# Designing a minibinder for a bacterial GCN5-related N-acetyltransferase

Target acetyltransferase: MGMKIVKYNKLSESGYLEYINDWEFSEEIIVPMAATQEDASFHELLTRWTTDETDEVYKKGFVPSTLYFLVNKKKVLGAIHFRHELNDDLLCKGGHIGYGIRPSERGNGYALKMLLLLLDIVKAKGYNNILITCDEGNIASAKTIESANGILYDKIELEGETTLRYWIHLDS

Starting minibinder, 67 residues: QRSSFSLQDLREFLARRLERLKRRGVSRRVRRQIESAKEVVDGIVNLSSSEIAAIYNFAQRVLRASR

Backbone model:
Amino acid sequence: MGMKIVKYNKLSESGYLEYINDWEFSEEIIVPMAATQEDASFHELLTRWTTDETDEVYKKGFVPSTLYFLVNKKKVLGAIHFRHELNDDLLCKGGHIGYGIRPSERGNGYALKMLLLLLDIVKAKGYNNILITCDEGNIASAKTIESANGILYDKIELEGETTLRYWIHLDS
Amino acid sequence: QRSSFSLQDLREFLARRLERLKRRGVSRRVRRQIESAKEVVDGIVNLSSSEIAAIYNFAQRVLRASR
């Protein structure tokens, strides 16, 4: 299987647009939201994603992040967004990682593969602990996180919804 | 097969869209609607995934109608 993770700057425009069209056809809200086109040209997207990795985002109250895509040959299967550090919002809901597989490609184990590939990358960058959250009712995401050795830390309840917080420990 | 929504993602989205609207000089009504959504989101400690989706969809309807 020739499946791999690539950073946003290795993405083909045609592959990206097909990926976006899958989300639009489904009428689902795209996840990660960082992957949305937002009426931008492809050049503008690459600039935005590049800026997102830099300290400039602190001026806007955000943390630096990197957007990756899971690809098989020319086909974009999903995206995974890595936030380089946590702020108060991300500690409560969001964590280090937001991810999603395009609607037409779900049910093939791609979410777990994408997560494991990213964890190898961030471990190599020196990260020892990764926070990931999901809604309690999001059974597929909870199973994915647990299969990647996520340990349930706690639950946070807000407005009748419950968020599960998992830690993945990468050291040792 | 996807993460749940985060408040941070919604805040980033609204901030980006408002910045673009200011540069393009679109109508004050559209800008004020997005500014109001951002003010609500910035004043809240946390939101449920359902609330995040509702605000995102509202903002998208406003933005699409402005084209």
């Amino acid at each position: 299987m020739g499946m791999k993770i690539v950073k946003y700057n290795k993405l083909s425009e045609s592959g990206y647009l097909e990926y976006i069209n899958d989300w639009e056809f489904s009428e689902e809200i795209i996840v990660p939201m960082a992957a949305t086109q937002e009426d931008a040209s492809f050049h503008e997207l690459l600039t935005r994603w590049t800026t997102d990795e830099t300290d400039e985002v602190y001026k806007k109250g955000f943390v630096p992040s990197t957007l990756y895509f899971l690809v098989n040959k020319k086909k974009v299967l999903g995206a995974i967004h890595f936030r380089h550090e946590l702020n108060d919002d991300l500690l409560c809901k969001g964590g280090h990682i937001g991810y999603g597989i395009r609607p037409s490609e779900r049910g093939n184990g791609y979410a777990l593969k994408m997560l494991l590939l990213l964890l190898d990358i961030v471990k190599a960058k020196g990260y020892n602990n990764i926070l990931i959250t999901c809604d309690e009712g999001n059974i597929a995401s909870a199973k994915t996180i647990e299969s990647a050795n996520g340990i349930l830390y706690d639950k946070i309840e807000l407005e009748g919804e419950t968020t599960l917080r998992y830690w993945i420990h990468l050291d040792s | 097969q996807r993460s749940s929504f985060s408040l941070q993602d919604l805040r980033e989205f609204l901030a980006r869209r408002l910045e673009r609207l200011k540069r393009r000089g679109v109508s004050r009504r559209v800008r004020r609607q997005i500014e109001s959504a951002k003010e609500v989101v910035d004043g809240i400690v946390n939101l449920s995934s359902s609330e995040i989706a509702a605000i995102y969809n509202f903002a998208q309807r406003v933005l699409r109608a402005s084209r």

The binder's N-terminal loop lies along target Y99 and I101, near D135 and N138. Its first helix passes target F62 and the acidic E38 and D39, while its third meets target I29, M33 and E161.

All structures and outcomes here are computed, and none has experimental backing. Each variant adds mutations to the incumbent, the best design so far.

## 1. R2L, E19R, Y56S

Does this variant retain, exceed or fall short of the incumbent's predicted binding? It falls far short.

No reliable pose emerges. The mutations remove the side chains that form salt bridges with target E28 (R2) and K60 (E19), and the ring that rests on target I29 and M33 (Y56). Any of these losses could matter.

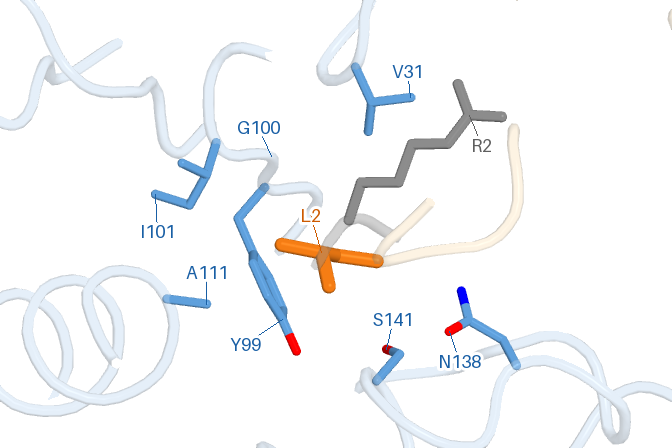
R2L near target V31, Y99 and N138, with the old side chain gray, the new one orange and target residues blue. Throughout, dashed lines are the polar contacts of just the one model drawn; the text goes by what most predictions agree on, which may be fewer bonds.

## 2. D9E, F13L, Y56R

Would this variant be predicted to bind less well than the incumbent? Yes, much less well.

Binder E9 keeps the salt bridge to target R83, and L13 touches target M33, T36 and E38. Binder R56, however, leaves target I29 and M33 for D89 and K93, and the pose shifts. Arginine may be a poor replacement for a ring on that nonpolar patch.

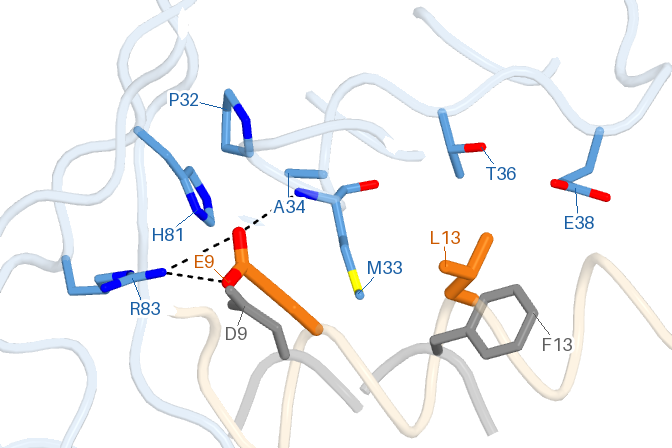
D9E and F13L with target M33, T36, E38 and R83.

## 3. V45N, E51Y, Y56R

Are these mutations likely to strengthen predicted binding? No, they probably weaken it greatly.

The model finds no dependable pose. Binder V45 only grazes target D89, and removing E51 should ease repulsion from target E159. Suspicion falls again on losing Y56, although that mutation is never tested alone.

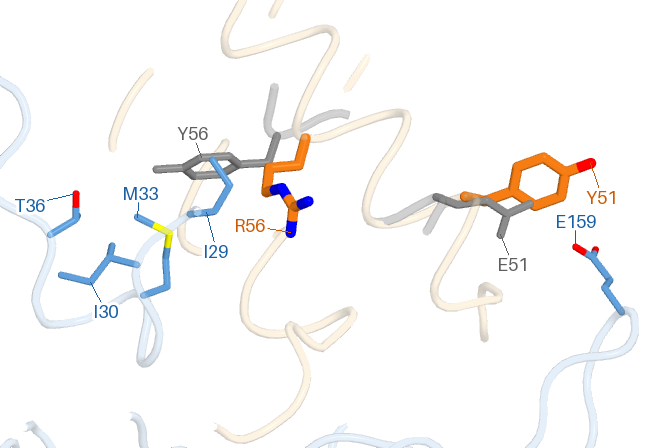
Y56R and E51Y with target I29, M33 and E159.

## 4. S6W, R11P, R20S

How does this variant's predicted binding compare with the incumbent's? It falls far short.

Placement becomes uncertain. Tryptophan adds bulk where binder S6 skims target R83, K93 and G94. Proline removes R11's salt bridge to target D89 and may disrupt the first helix, while R20S gives up charge pairing with target D39 and E44.

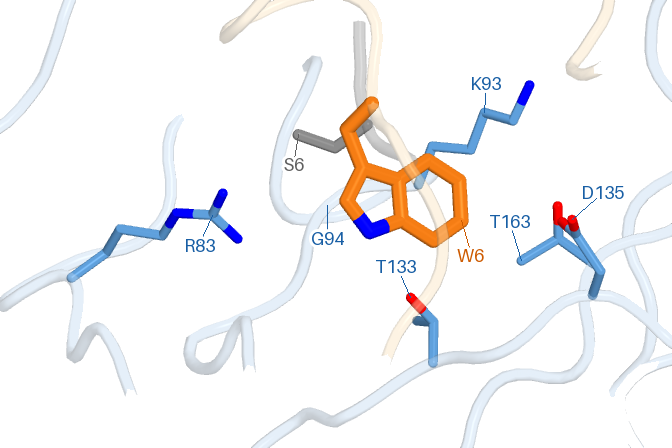
S6W near target R83, K93 and G94.

## 5. S4H, R11K, E19Q

Would this variant be expected to bind less well? No, about as well, and the incumbent stays.

Binder H4 trades serine's hydrogen bonds to target D135 and N138 for one to T133, and packs against K93, C134 and D135. Binder K11 preserves the bridge to target D89. Q19 loses the one to target K60, which therefore seems dispensable here.

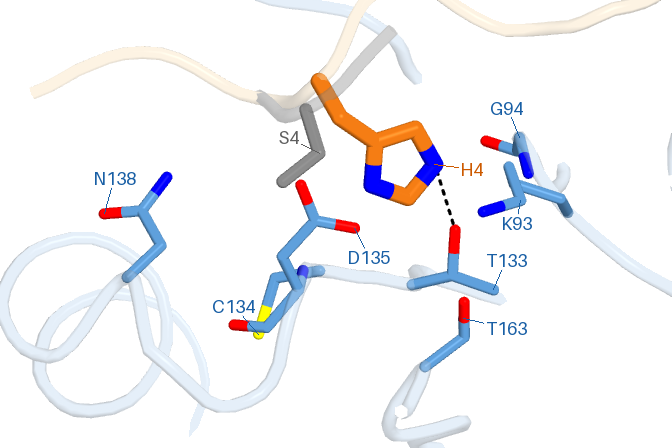
S4H among target K93, T133, C134 and D135.

## 6. Q1M, A15L, R20K

Are these mutations predicted to strengthen binding? No, they are expected to weaken it greatly.

No trustworthy pose results. In the incumbent, Q1 pairs backbones with target I101, A15 touches target F62, and R20 bridges to target D39 and E44. Leucine might crowd F62, but the contacts do not identify a cause.

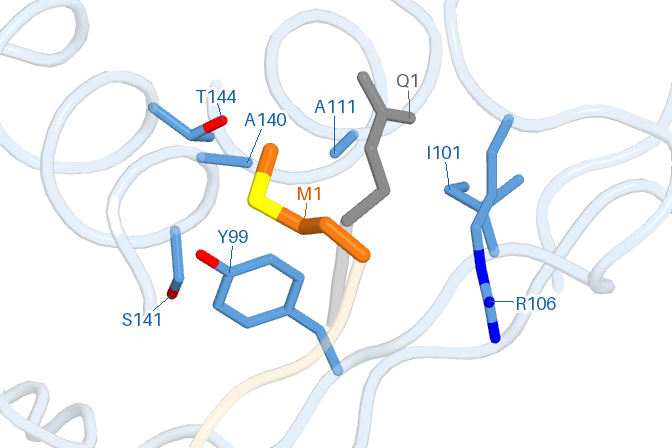
Q1M near target I101, R106 and A111.

## 7. R2Y, S3Q, F5V

Does this variant retain, exceed or fall short of the incumbent's predicted binding? It falls short.

Binder Y2 loses the salt bridge to target E28. The smaller V5 keeps target M33 but no longer reaches I29 or V31. Binder Q3 adds hydrogen bonds to the backbone of target I97 and T133, apparently too little compensation, and S4 loses contacts with target D135 and N138.

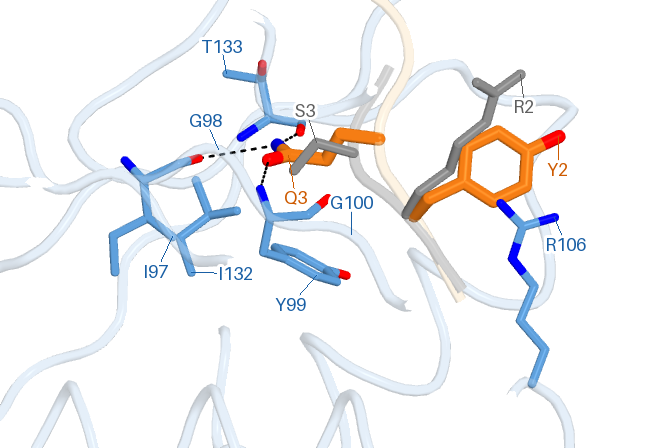
S3Q and R2Y with target I97, Y99, R106 and T133.

## 8. Q8Y, R20V, N57R

Would this variant be predicted to bind less well? No, it is expected to bind better, and it becomes the incumbent.

Binder Y8 keeps glutamine's packing on target F62 and L90 and adds a hydrogen bond to the V63 backbone. Tyrosine plausibly suits this spot by combining a ring with a hydroxyl. Where N57 only brushes target I29, R57 packs on it and bonds to the E27 backbone. V20 gives up both of arginine's salt bridges, so these are not essential. No single mutation can take the credit.

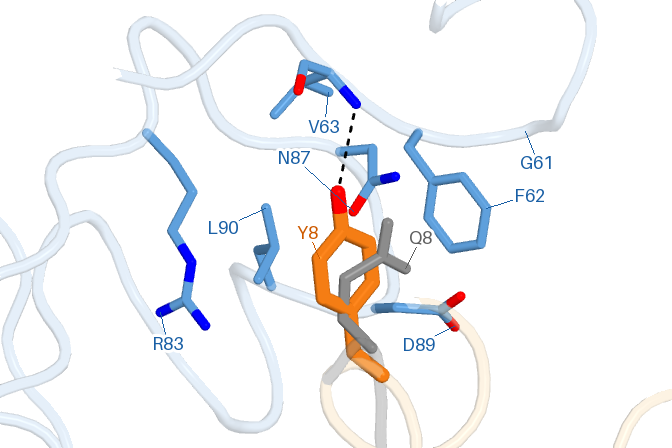
Q8Y with target F62, V63 and L90.

## 9. S6E, L47N, S48T

Are these mutations likely to strengthen modelled binding? No, they probably weaken it sharply.

Binder E6 loses serine's packing on target K93, which N47 now touches, and T48 stays at the fringe. Binder R2 also loses target V31, and S4 loses contacts with target D135. A disturbed N-terminal loop may contribute, though these small changes hardly explain so large a drop.

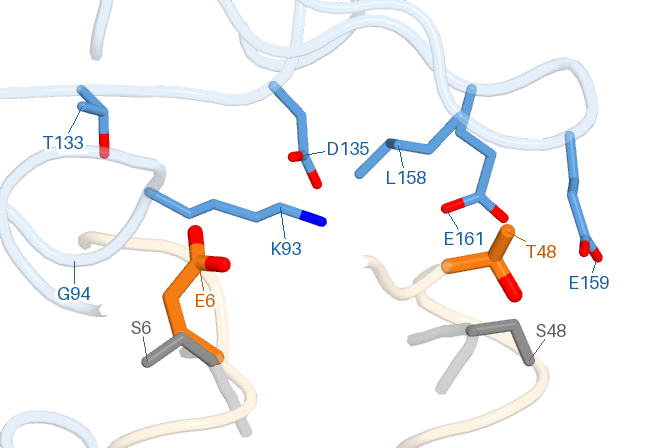
S6E and S48T with target K93, T133, E159 and E161.

## 10. Q1S, R2K, N46F

Does this variant match, exceed or trail the incumbent's predicted binding? It exceeds it and takes over as incumbent.

Binder S1 keeps the backbone pairing with target I101, trades packing on A111 for A140, and hydrogen-bonds to T144. Binder K2 preserves the bridge to target E28 and bonds to the I29 backbone. F46 extends asparagine's packing on target L158 and E159 to E161, perhaps through its broader surface. The three contributions cannot be separated.

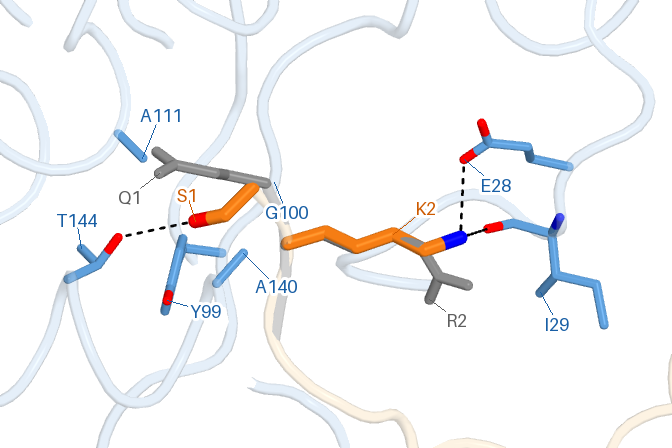
R2K and Q1S with target E28, I29, A140 and T144.

## 11. R11S, E12N, F13T

Would this variant be expected to bind less well? Yes, far less well.

It has no convincing pose. Binder R11 and E12 normally lie against target F62, with R11 also bridging to D89, while F13 covers target T36 and E38. Shortening all three probably strips too much contact from the first helix.

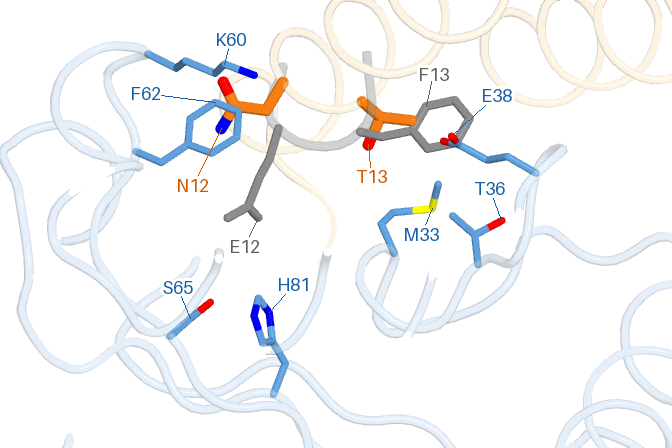
F13T and E12N near target T36, E38 and F62.

## 12. R24V, S48K, A53M

Are these mutations likely to improve predicted binding? No, they probably weaken it.

Binder R24 forms salt bridges with target D39 and E44, whereas V24 makes no lasting contact. Binder R17 also loses backbone bonds to target T36 and Q37. K48 remains peripheral, and M53's new packing on target I29 apparently cannot make up the difference.

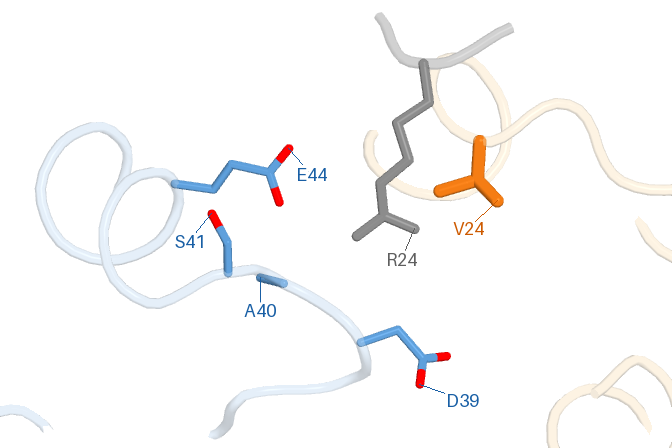
R24V near target D39 and E44.

## 13. S1Y, E12F, R16E

Does this variant retain, exceed or fall short of the incumbent's predicted binding? It retains it, and the incumbent stays.

Binder Y1 keeps the backbone pairing with target I101 but loses the T144 bond. F12 broadens packing from target F62 to D52 and H81. E16 swaps a salt bridge with target D52 for repulsion, while ending the like-charge encounter with target R48. Gains and losses may cancel.

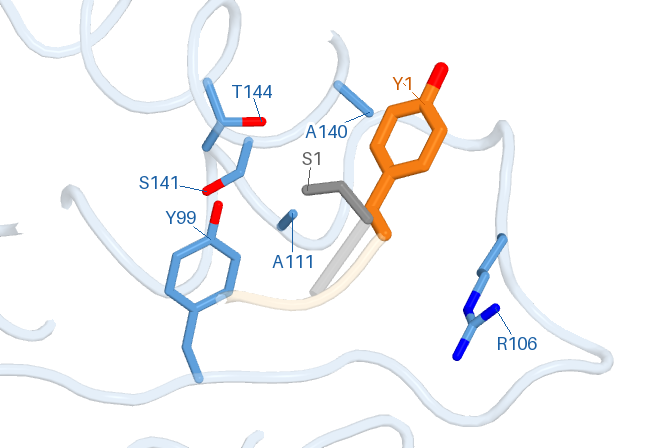
S1Y near target A140 and T144.

## 14. F13N, E19R, V20F

Would this variant be predicted to bind less well? Yes, by a wide margin.

The model cannot place it reliably. Asparagine removes the binder ring lying on target T36 and E38, R19 puts a positive charge where glutamate pairs with target K60, and F20 adds bulk near target E44. Lost packing and repulsion are both plausible causes.

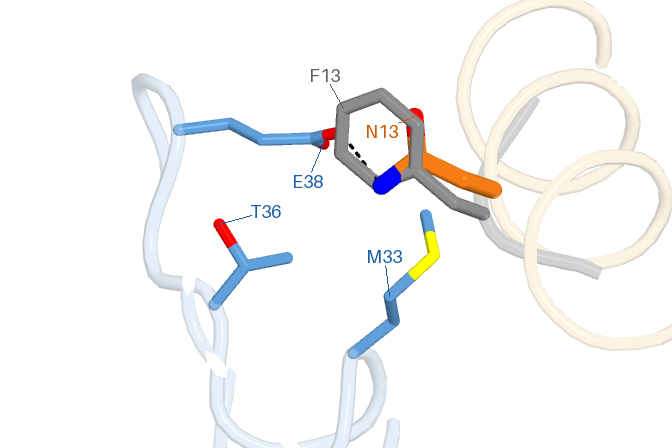
F13N near target M33, T36 and E38.

## 15. S1T, K2Y, Y8W

Is this set likely to strengthen computed binding? No, it probably weakens it greatly.

Binder T1 loses the hydrogen bond to target T144, and Y2 loses the bridge to target E28. W8 touches more of the target, including H81 and R83, but drops the V63 backbone bond. The binder's C-terminal end also loses contacts with target E38 and D39. Extra packing seems a poor exchange for these interactions.

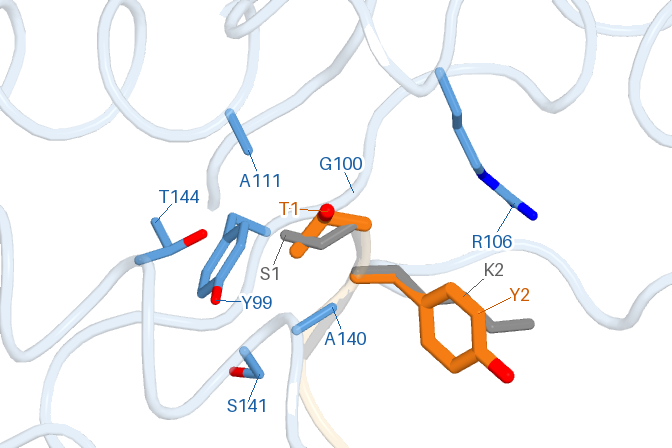
K2Y and S1T with target Y99, R106, A140 and T144.

## 16. K2Y, Y8R, F46N

How does this variant's predicted binding compare with the incumbent's? It falls short.

Binder Y2 again lacks the bridge to target E28. R8 still packs on target F62 and L90 but bonds to S65 instead of V63. N46 keeps target L158 and gains C92 while losing E159 and E161. Binder S4 also shifts from target D135 and N138 toward T133, so the blame may be shared.

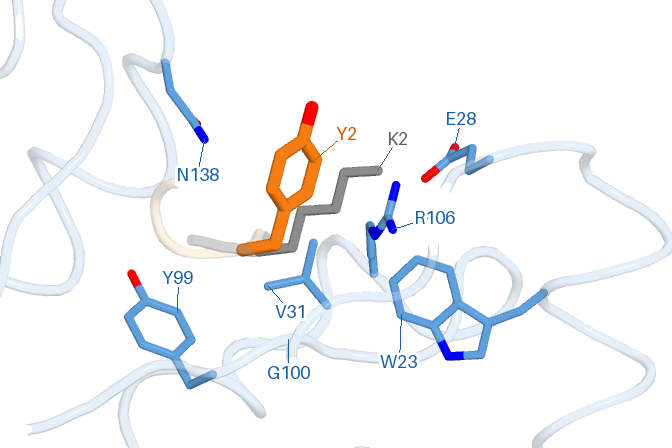
K2Y with target W23, E28, V31 and R106.

## What the target wants

The best design is variant 10, which carries Q1S, R2K, Q8Y, R20V, N46F and N57R. Its modelled interface is confident, and its predicted binding exceeds that of the starting design.

Final sequence: SKSSFSLYDLREFLARRLEVLKRRGVSRRVRRQIESAKEVVDGIVFLSSSEIAAIYRFAQRVLRASR

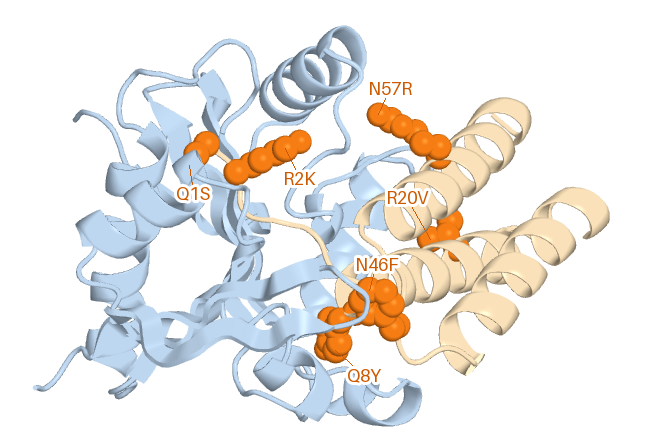
The final complex, with the target pale blue, the binder pale orange and the mutated side chains as orange spheres.

Because mutations always come in groups, each preference is an inference. The predictions favor a binder N-terminal loop that pairs backbones with target Y99 and I101 and stays close to D135. Position 1 accepts serine or tyrosine, while position 2 appears to need lysine or arginine facing target E28.

They also favor aromatic binder side chains: F5 and Y56 on the target's I29 and M33 patch, Y8 by target F62 and V63, F13 on target T36 and E38, and F46 on target L158. Positive side chains seem to suit binder position 11, opposite target D89, and position 24, opposite D39 and E44. Binder R57 usefully reaches the target E27 backbone, while positions 4, 12, 16 and 20 tolerate some change.

The predictions argue against tyrosine at binder position 2, arginine at 19, proline in the first helix, and replacing F13 or Y56 with nonaromatic residues. Every variant with one of these mutations is predicted to bind less well than its incumbent.